The target was the DUF7674 domain-containing protein from Blastopirellula marina.

Target sequence: MTLSAAEVIERIEATYPQLSSVLHDEIVEGLTHLQIAEFSRLTQQQIDEHDCDGFQRTCRLFIELWDNAVPAVINALNVSFLEHLVFEDETILRRWAYDGMPERMRVAYEEMQLHNRRIHGQENA

Starting nanobody, numbered sequentially along its chain: EVQLVESGGGLVQAGESLRLSCAASGSSYRIGLAGWYRQPPGKQREGVAAIAGKYNTKYAESVKGRFAISKANAKNTVYLQMNSLRPEDTAVYYCKVYAGFKEYWGQGTQVTVSS

Predicted starting complex, target first:
Amino acid sequence: MTLSAAEVIERIEATYPQLSSVLHDEIVEGLTHLQIAEFSRLTQQQIDEHDCDGFQRTCRLFIELWDNAVPAVINALNVSFLEHLVFEDETILRRWAYDGMPERMRVAYEEMQLHNRRIHGQENA
Amino acid sequence: EVQLVESGGGLVQAGESLRLSCAASGSSYRIGLAGWYRQPPGKQREGVAAIAGKYNTKYAESVKGRFAISKANAKNTVYLQMNSLRPEDTAVYYCKVYAGFKEYWGQGTQVTVSS
């Protein structure tokens, strides 16, 4: 019942075939964090382009993977997908995506952003 | 159409540093997976470094600790900082980036390191 890294990538690819080339690029094959970062970038494009249906589909896929993946992949989904998302930008309105995100994802996102603000302030100070 | 403009190559002495830049133009898409490759004289092209997202990097063993890849998303630009250069780093360096979900290659920039 637990999804391996390869199985998670297969499910992402099945949902978003446009990711096939980058997910199987020789330099990233087997590097789960880099592959998941590309999934995050596709998702960010959905947010930036106001693709509500696509973003909802992505959130459903994310929750499915998050609930069923091995711990190392769950970590990549947190730090290389969810943490990477940007909902605040002076030139693009993204509140609709933040408000439409499942509560579980929003809570986890907020916890990571709070942690990052503490680390960022320490590193910049 | 996306175009990649590489710069920063040249001739340097062993132990010196160079910074390569690869600027993507003609695309409104975010730069995704990006990497630097090199082709030494008479050898096959080999991967040097890659970056995806904020923090996810990979380096060839021969350059770990000496080279650093980074990207500036606001400028659609990828960098390779090359420190402690050695003659064996002599090669044509190519950037490869994904813009949208399609890969693009630069035309290459020569790096020559003399002893």

Every structure and binding outcome here was predicted from a modeled interface, and none was measured.

The first step changed the binder's Asn56 to Glu, in CDR2, and predicted binding improved. Asparagine had rested against the target's His33 and Leu34 and hydrogen-bonded to Ser80. Glutamate kept those partners, reached Ala37 and added a hydrogen bond to His84, so its extra length probably helped. The mutation was carried forward.

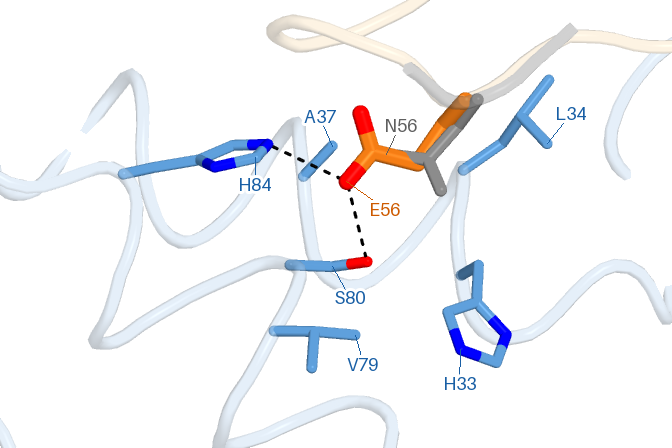
Asn56 to Glu near the target's His33, Ser80 and His84, with the old side chain gray, the new one orange and target residues blue. In every panel, a dashed line is a polar contact in that particular model; the discussion ignores those that don't recur across predictions.

Next, Gly32 to Lys in CDR1 came with Tyr55 to Leu in CDR2, and the pair scored far below the best design so far. Gly32 had only grazed the target's Glu38 and Arg41, and Tyr55 had no consistent partner. The variant could not be placed reliably on the target. A long, positive side chain near Arg41 may have been unwelcome, though neither mutation was tested alone.

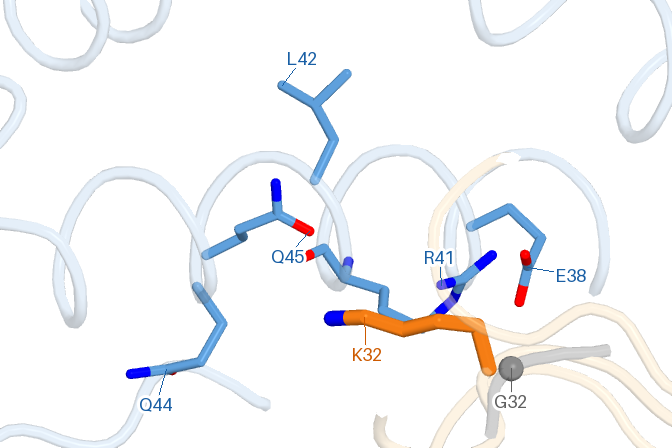
Gly32 to Lys, overlaid on the earlier pose beside the target's Glu38 and Arg41.

Step three combined Gly32 to Ala with two CDR3 mutations, Tyr98 to Glu and Gly100 to Leu. Predicted binding was greatly reduced, and no convincing complex emerged. Tyr98 had lain against the target's Val22 and hydrogen-bonded to Ser21 and Asp25, while the backbone of Gly100 had bonded to Arg41. An acid facing Asp25 was one possible cause, and crowding where the glycines had been was another.

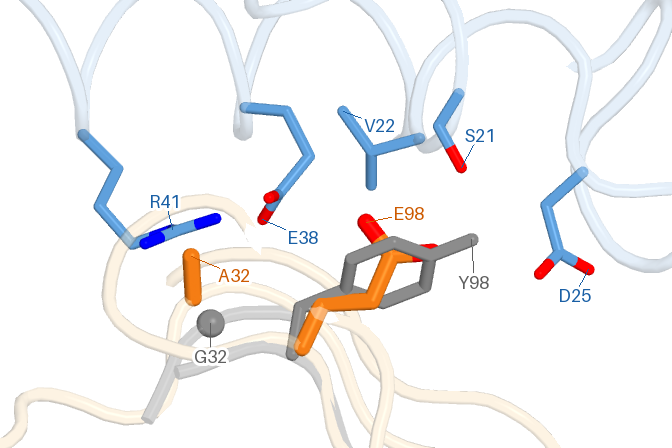
Tyr98 to Glu and Gly32 to Ala, overlaid on the earlier pose near the target's Asp25 and Arg41.

With Lys54 to Tyr in CDR2 and Gly100 to Asn, the design came out ahead in the prediction. Lysine had engaged only the target's His84, whereas the broad tyrosine ring covered Ala37 too, and the residue hydrogen-bonded to Ser40. Asn100 traded glycine's backbone bond to the target's Arg41 for a hydrogen bond to Gln45. Either mutation could have supplied the gain, and both were kept.

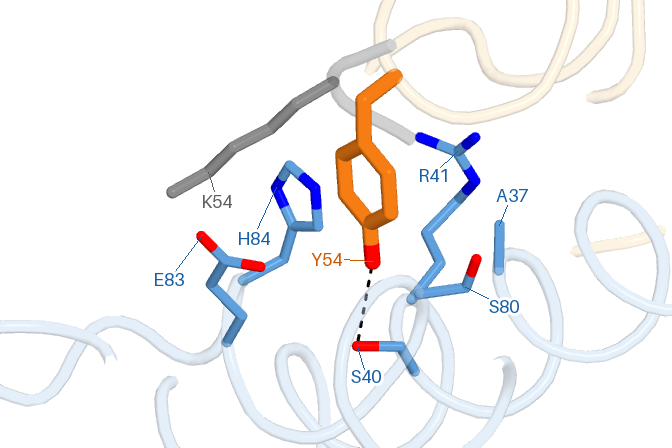
Lys54 to Tyr among the target's Ala37, Ser40 and His84.

Ala52 to Met in CDR2, together with Tyr98 to Phe, was predicted to be harmful. Methionine added the target's Ile27 to alanine's contact with Leu34. Phenylalanine stayed against the target's Ser21, Val22 and Asp25 but, lacking a hydroxyl, lost tyrosine's hydrogen bonds. The step could not separate added bulk from lost bonding.

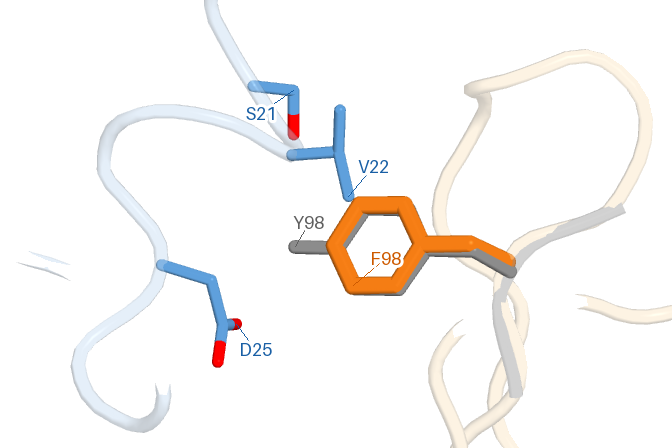
Tyr98 to Phe beside the target's Ser21, Val22 and Asp25.

Step six made Tyr98 to Glu alone, which scored far below the best design so far. There was no trustworthy bound structure to inspect. The likely trouble was the loss of a ring over the target's Val22, along with a negative charge beside Asp25. This mutation was enough by itself to produce a loss like that of step three.

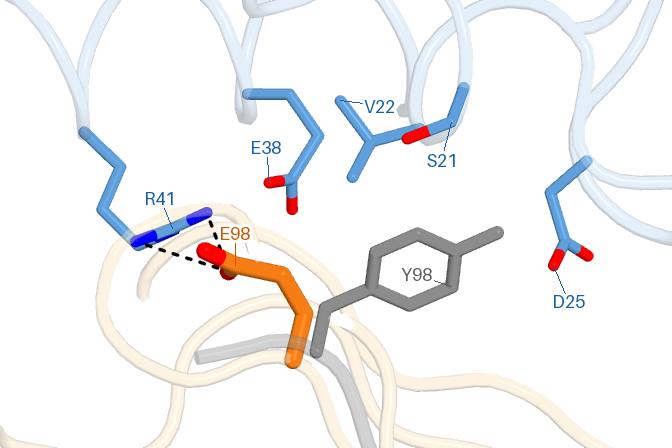
Tyr98 to Glu with the target's Ser21, Val22 and Asp25.

Then came Leu33 to Pro in CDR1, with Tyr98 to Phe and Ala99 to Ile in CDR3, a set predicted to be helpful. The compact, rigid proline kept the target's Val22 and Val28, gave up Asp25 and Ile27, and met Glu38. Phe98 leaned on Val22 and Asp25 without hydrogen bonds, and position 99 had no regular partner before or after. Nearby, the binder's Phe101 gained contact with the target's Val22 and Gln45, hinting that the loops had settled more snugly. No single mutation could take the credit, but tyrosine's hydroxyl was evidently dispensable in this setting. All three were carried forward.

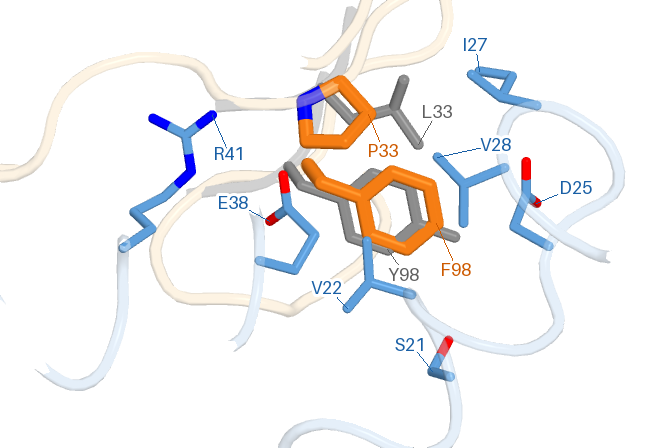
Leu33 to Pro and Tyr98 to Phe around the target's Val22, Asp25, Val28 and Glu38.

Pro33 to Leu, Gly53 to Thr and Phe98 to Ile together came out far behind in the prediction. Leucine lost proline's contacts with the target's Val22 and Glu38, and isoleucine held Val22 but not Asp25. In CDR2, threonine hydrogen-bonded to the target's Glu38 and pressed on Arg41, which glycine had only skimmed, yet the neighboring binder residue Ala52 lost the target's Leu34. A new hydrogen bond did not rescue the combination.

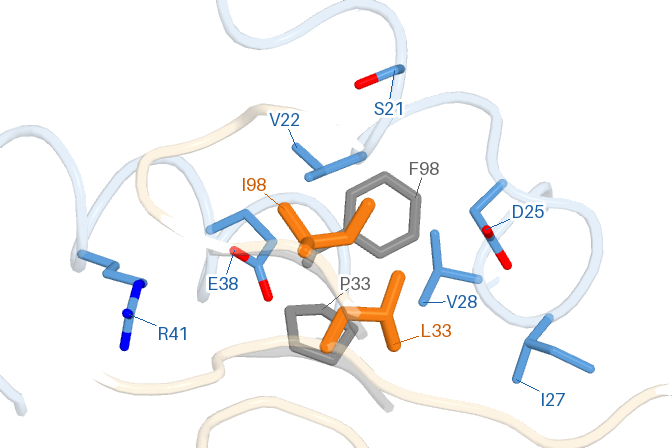
Pro33 to Leu and Phe98 to Ile near the target's Val22, Asp25 and Val28.

Step nine changed Gly32 to Val, and predicted binding was reduced. Valine made fuller contact with the target's Arg41, but the binder's Arg30 now sat near that same positive charge, and its Glu56 lost the target's Leu34. A side chain here may have nudged the surrounding interface out of place.

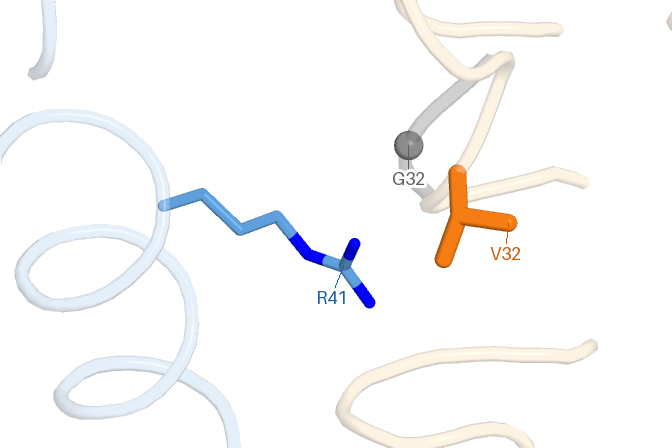
Gly32 to Val beside the target's Arg41.

Tyr29 to Thr in CDR1, paired with Asn100 to Ser, scored below the best design so far. Tyrosine had lain along the target's Gln45 and Glu49, hydrogen-bonding to the latter, and asparagine had bonded to Gln45. Neither replacement held a lasting contact. Both were still polar but apparently too short to reach this helix.

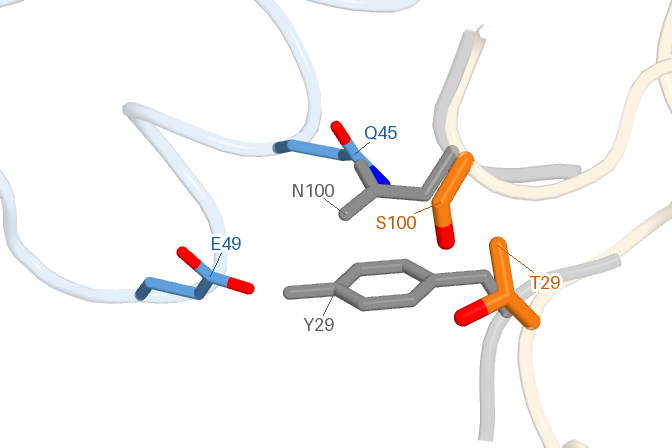
Tyr29 to Thr and Asn100 to Ser with the target's Gln45 and Glu49.

The next pair, Gly35 to Phe in CDR1 and Ala50 to Ser in CDR2, was predicted to be very harmful. Both original residues had faced the target's Ile27, alanine in direct contact and glycine at the edge of reach. The variant found no dependable placement. Plausibly, the large ring filled space that this target loop needed, though serine's polarity could also have mattered.

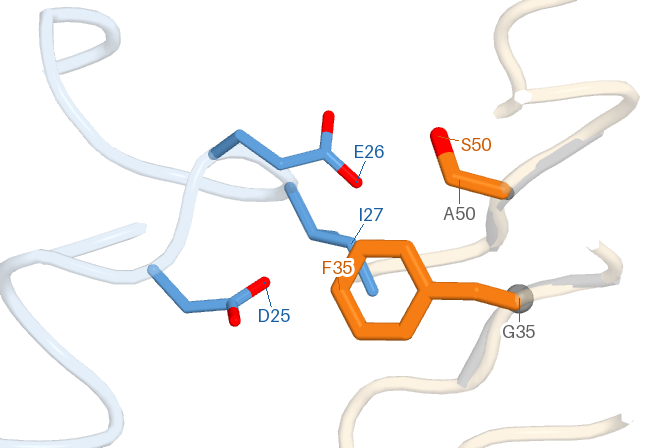
Ala50 to Ser and Gly35 to Phe, overlaid on the earlier pose near the target's Ile27.

When Gly35 to Met came with Phe98 to Tyr, predicted binding was sharply reduced, and the binding geometry was left uncertain. Tyrosine had been accommodated at position 98 in earlier designs, so suspicion fell more on methionine crowding the target's Ile27. That remained an inference, since the surrounding loops had since changed.

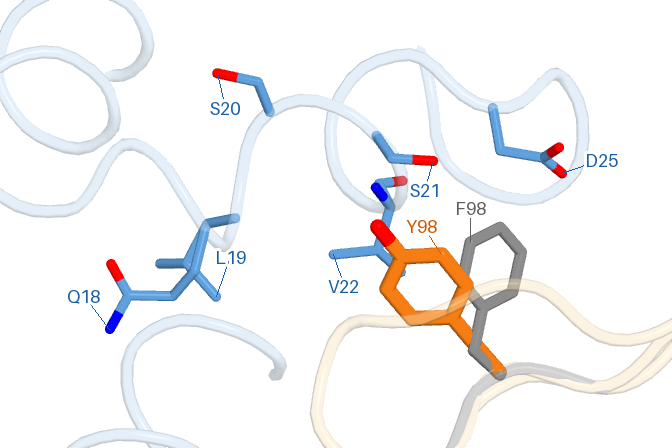
Phe98 to Tyr, overlaid on the earlier pose beside the target's Ser21, Val22 and Asp25.

Step thirteen brought Tyr29 to Ile, Gly53 to Asn and Phe98 to Val, and came out far behind in the prediction. It removed the rings that had met the target's Gln45 and Glu49 in one place and Val22 and Asp25 in another, and it added a side chain near Leu34, Ala37 and Arg41. Without a credible complex, the damage could not be apportioned.

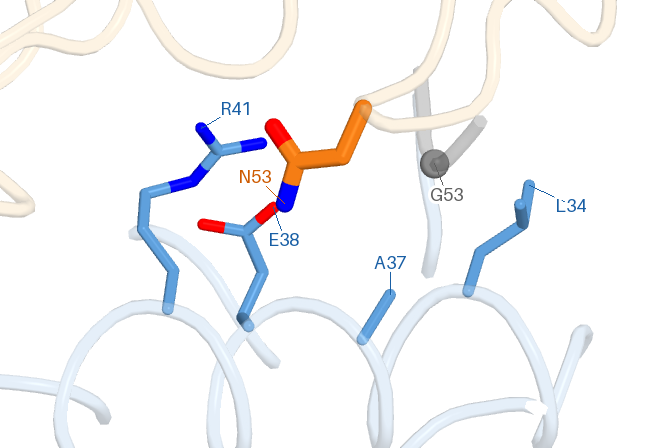
Gly53 to Asn, overlaid on the earlier pose among the target's Leu34, Ala37 and Arg41.

Glu56 to Gln left predicted binding essentially unchanged. Glutamine, similar in length but neutral, stayed against the target's Leu34 and lost the contact with His33, including its hydrogen bond. Neither that bond nor the charge seemed essential, which fitted the idea that reach had mattered in the first step. Glu56 was retained.

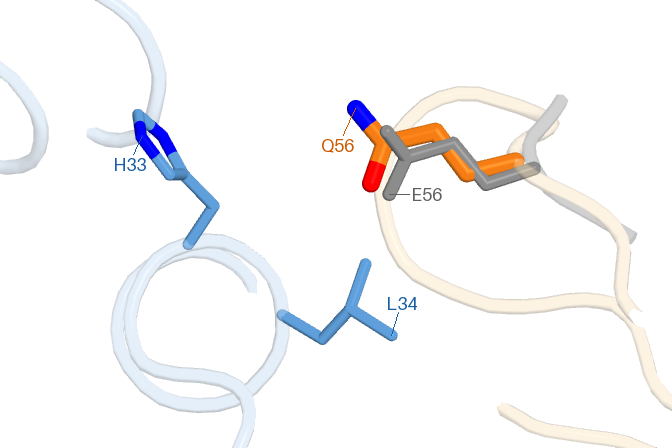
Glu56 to Gln beside the target's His33 and Leu34.

Ala34 to Lys in CDR1, with Ala52 to Ile and Lys58 to Tyr in CDR2, scored far below the best design so far. Ala34 had brushed the target's Ile27, and its replacement found no stable partner. Ile52 added the target's Ile27 and Val28 to Leu34, while Tyr58 still touched Ile27 but lost lysine's hydrogen bonds to the backbone of Glu26 and Ile27. The binder's framework Tyr37 also lost its bond to Glu26, bonding to Asp25 instead. Together, the larger side chains may have disturbed the fit around this loop.

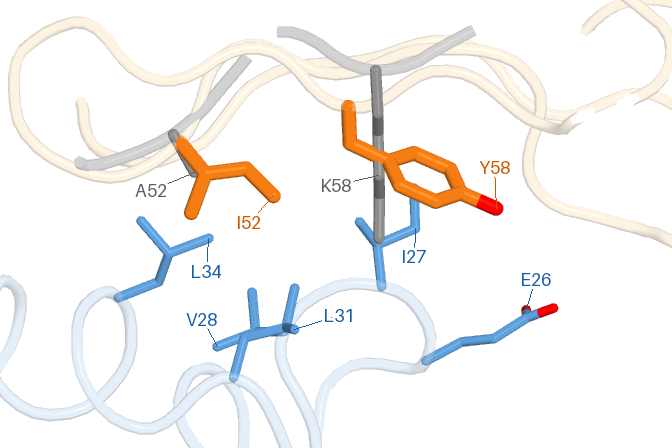
Ala52 to Ile and Lys58 to Tyr near the target's Glu26, Ile27, Val28 and Leu34.

Ala50 to Arg was predicted to be harmless, with no clear gain. Arginine kept the contact with the target's Ile27 and hydrogen-bonded to its backbone, while the binder's Lys58 lost its own bond to that backbone. One donor appeared to have replaced another, and Ala50 stayed in the design.

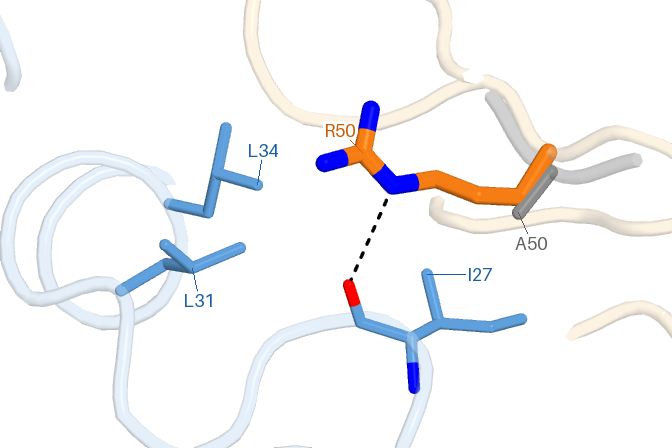
Ala50 to Arg with the target's Ile27, Leu31 and Leu34.

Step seventeen paired Tyr54 to Leu with Phe98 to Leu and was predicted to be very harmful. Tyr54 had by now settled against the target's Ala37, Ser80 and His84, hydrogen-bonding to the backbone of Ser80, and leucine kept only His84. Leu98 still touched the target's Val22 and Asp25. The lost contacts pointed toward position 54, though removing either ring could have contributed.

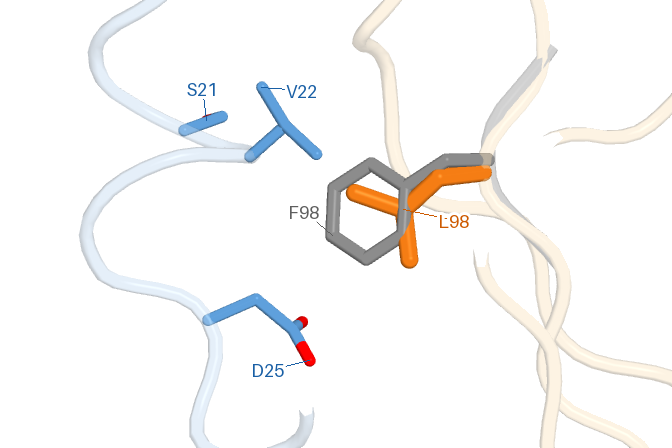
Phe98 to Leu beside the target's Ser21, Val22 and Asp25.

With Gly35 to Lys, Gly53 to Glu and Phe101 to Pro, predicted binding was greatly reduced, and the nanobody sat differently on the target. In CDR3, Phe101 had nestled among the target's Leu19, Val22, Arg41, Leu42 and Gln45, whereas proline met only Val86. Lys35 touched the target's Ile27 and formed a salt bridge with Glu38, but lay near the positive Arg41, and Glu53 scarcely reached Ser80 and His84. Losing the ring from a largely hydrophobic patch was probably costly, though the rearrangement obscured each mutation's share.

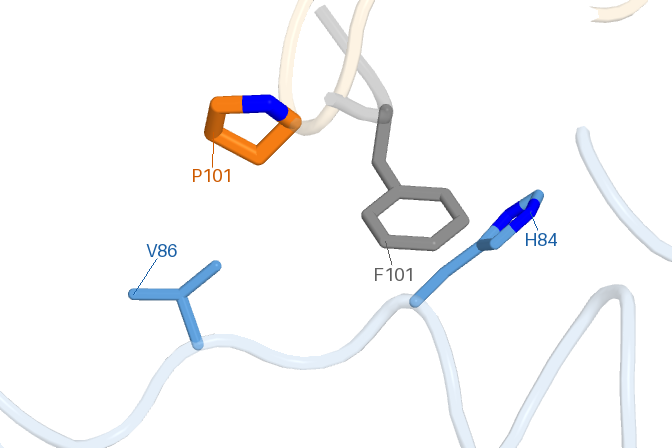
Phe101 to Pro near the target's His84 and Val86, with the old binder overlaid on the new pose.

Tyr54 to Ile, Phe98 to Ile and Phe101 to Pro together scored far below the best design so far. Three aromatic rings were gone, one from beside the target's His84 and two from around Val22. The smaller replacements probably could not cover those surfaces, but no reliable complex was available to check.

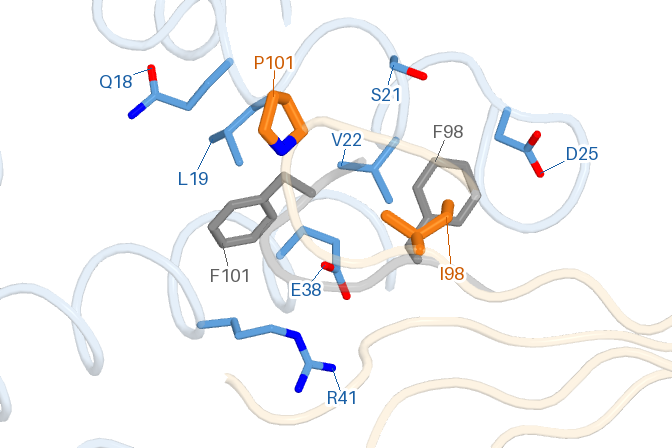
Phe101 to Pro and Phe98 to Ile, overlaid on the earlier pose near the target's Leu19, Val22, Asp25 and Arg41.

The overall best design came from step seven, with a confidently modeled interface and predicted binding far above that of the start. It carried Leu33 to Pro, Lys54 to Tyr, Asn56 to Glu, Tyr98 to Phe, Ala99 to Ile and Gly100 to Asn.

Final nanobody: EVQLVESGGGLVQAGESLRLSCAASGSSYRIGPAGWYRQPPGKQREGVAAIAGYYETKYAESVKGRFAISKANAKNTVYLQMNSLRPEDTAVYYCKVFINFKEYWGQGTQVTVSS

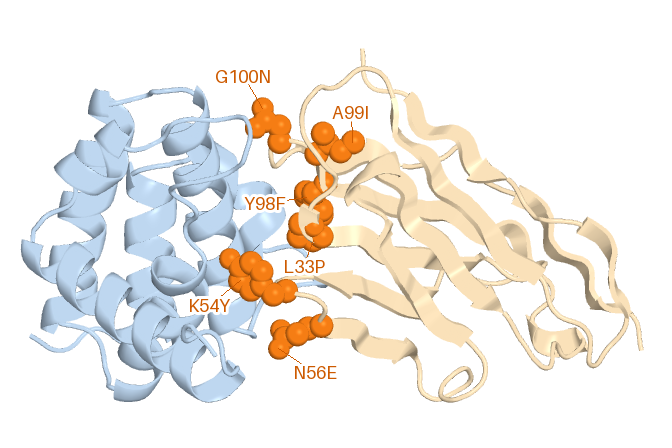
The whole final complex, with the target pale blue, the binder pale orange and side chains that differ from the start as orange spheres.

The predictions favored aromatic rings at the binder's main contacts: Phe101 among the target's Leu19, Val22 and Leu42, Phe98 over Val22 and Asp25, Tyr54 against Ala37, Ser80 and His84, and Tyr29 along Gln45 and Glu49. The binder's compact Pro33 suited the target's Val22 and Val28. Polar side chains seemed to need reach, with Glu or Gln at binder position 56, Asn100 bonding to the target's Gln45, and Lys58 bonding to the backbone of its Glu26 and Ile27. The binder's Tyr37 and Lys96 also held that acidic loop but were never varied.

The predictions disfavored an acid at binder position 98, facing the target's Asp25, and added bulk at Gly32. On the less direct evidence of combined mutations, they also disfavored replacing the rings with smaller side chains or enlarging Gly35, Ala52 and Gly53, where small residues apparently left the target room to fit.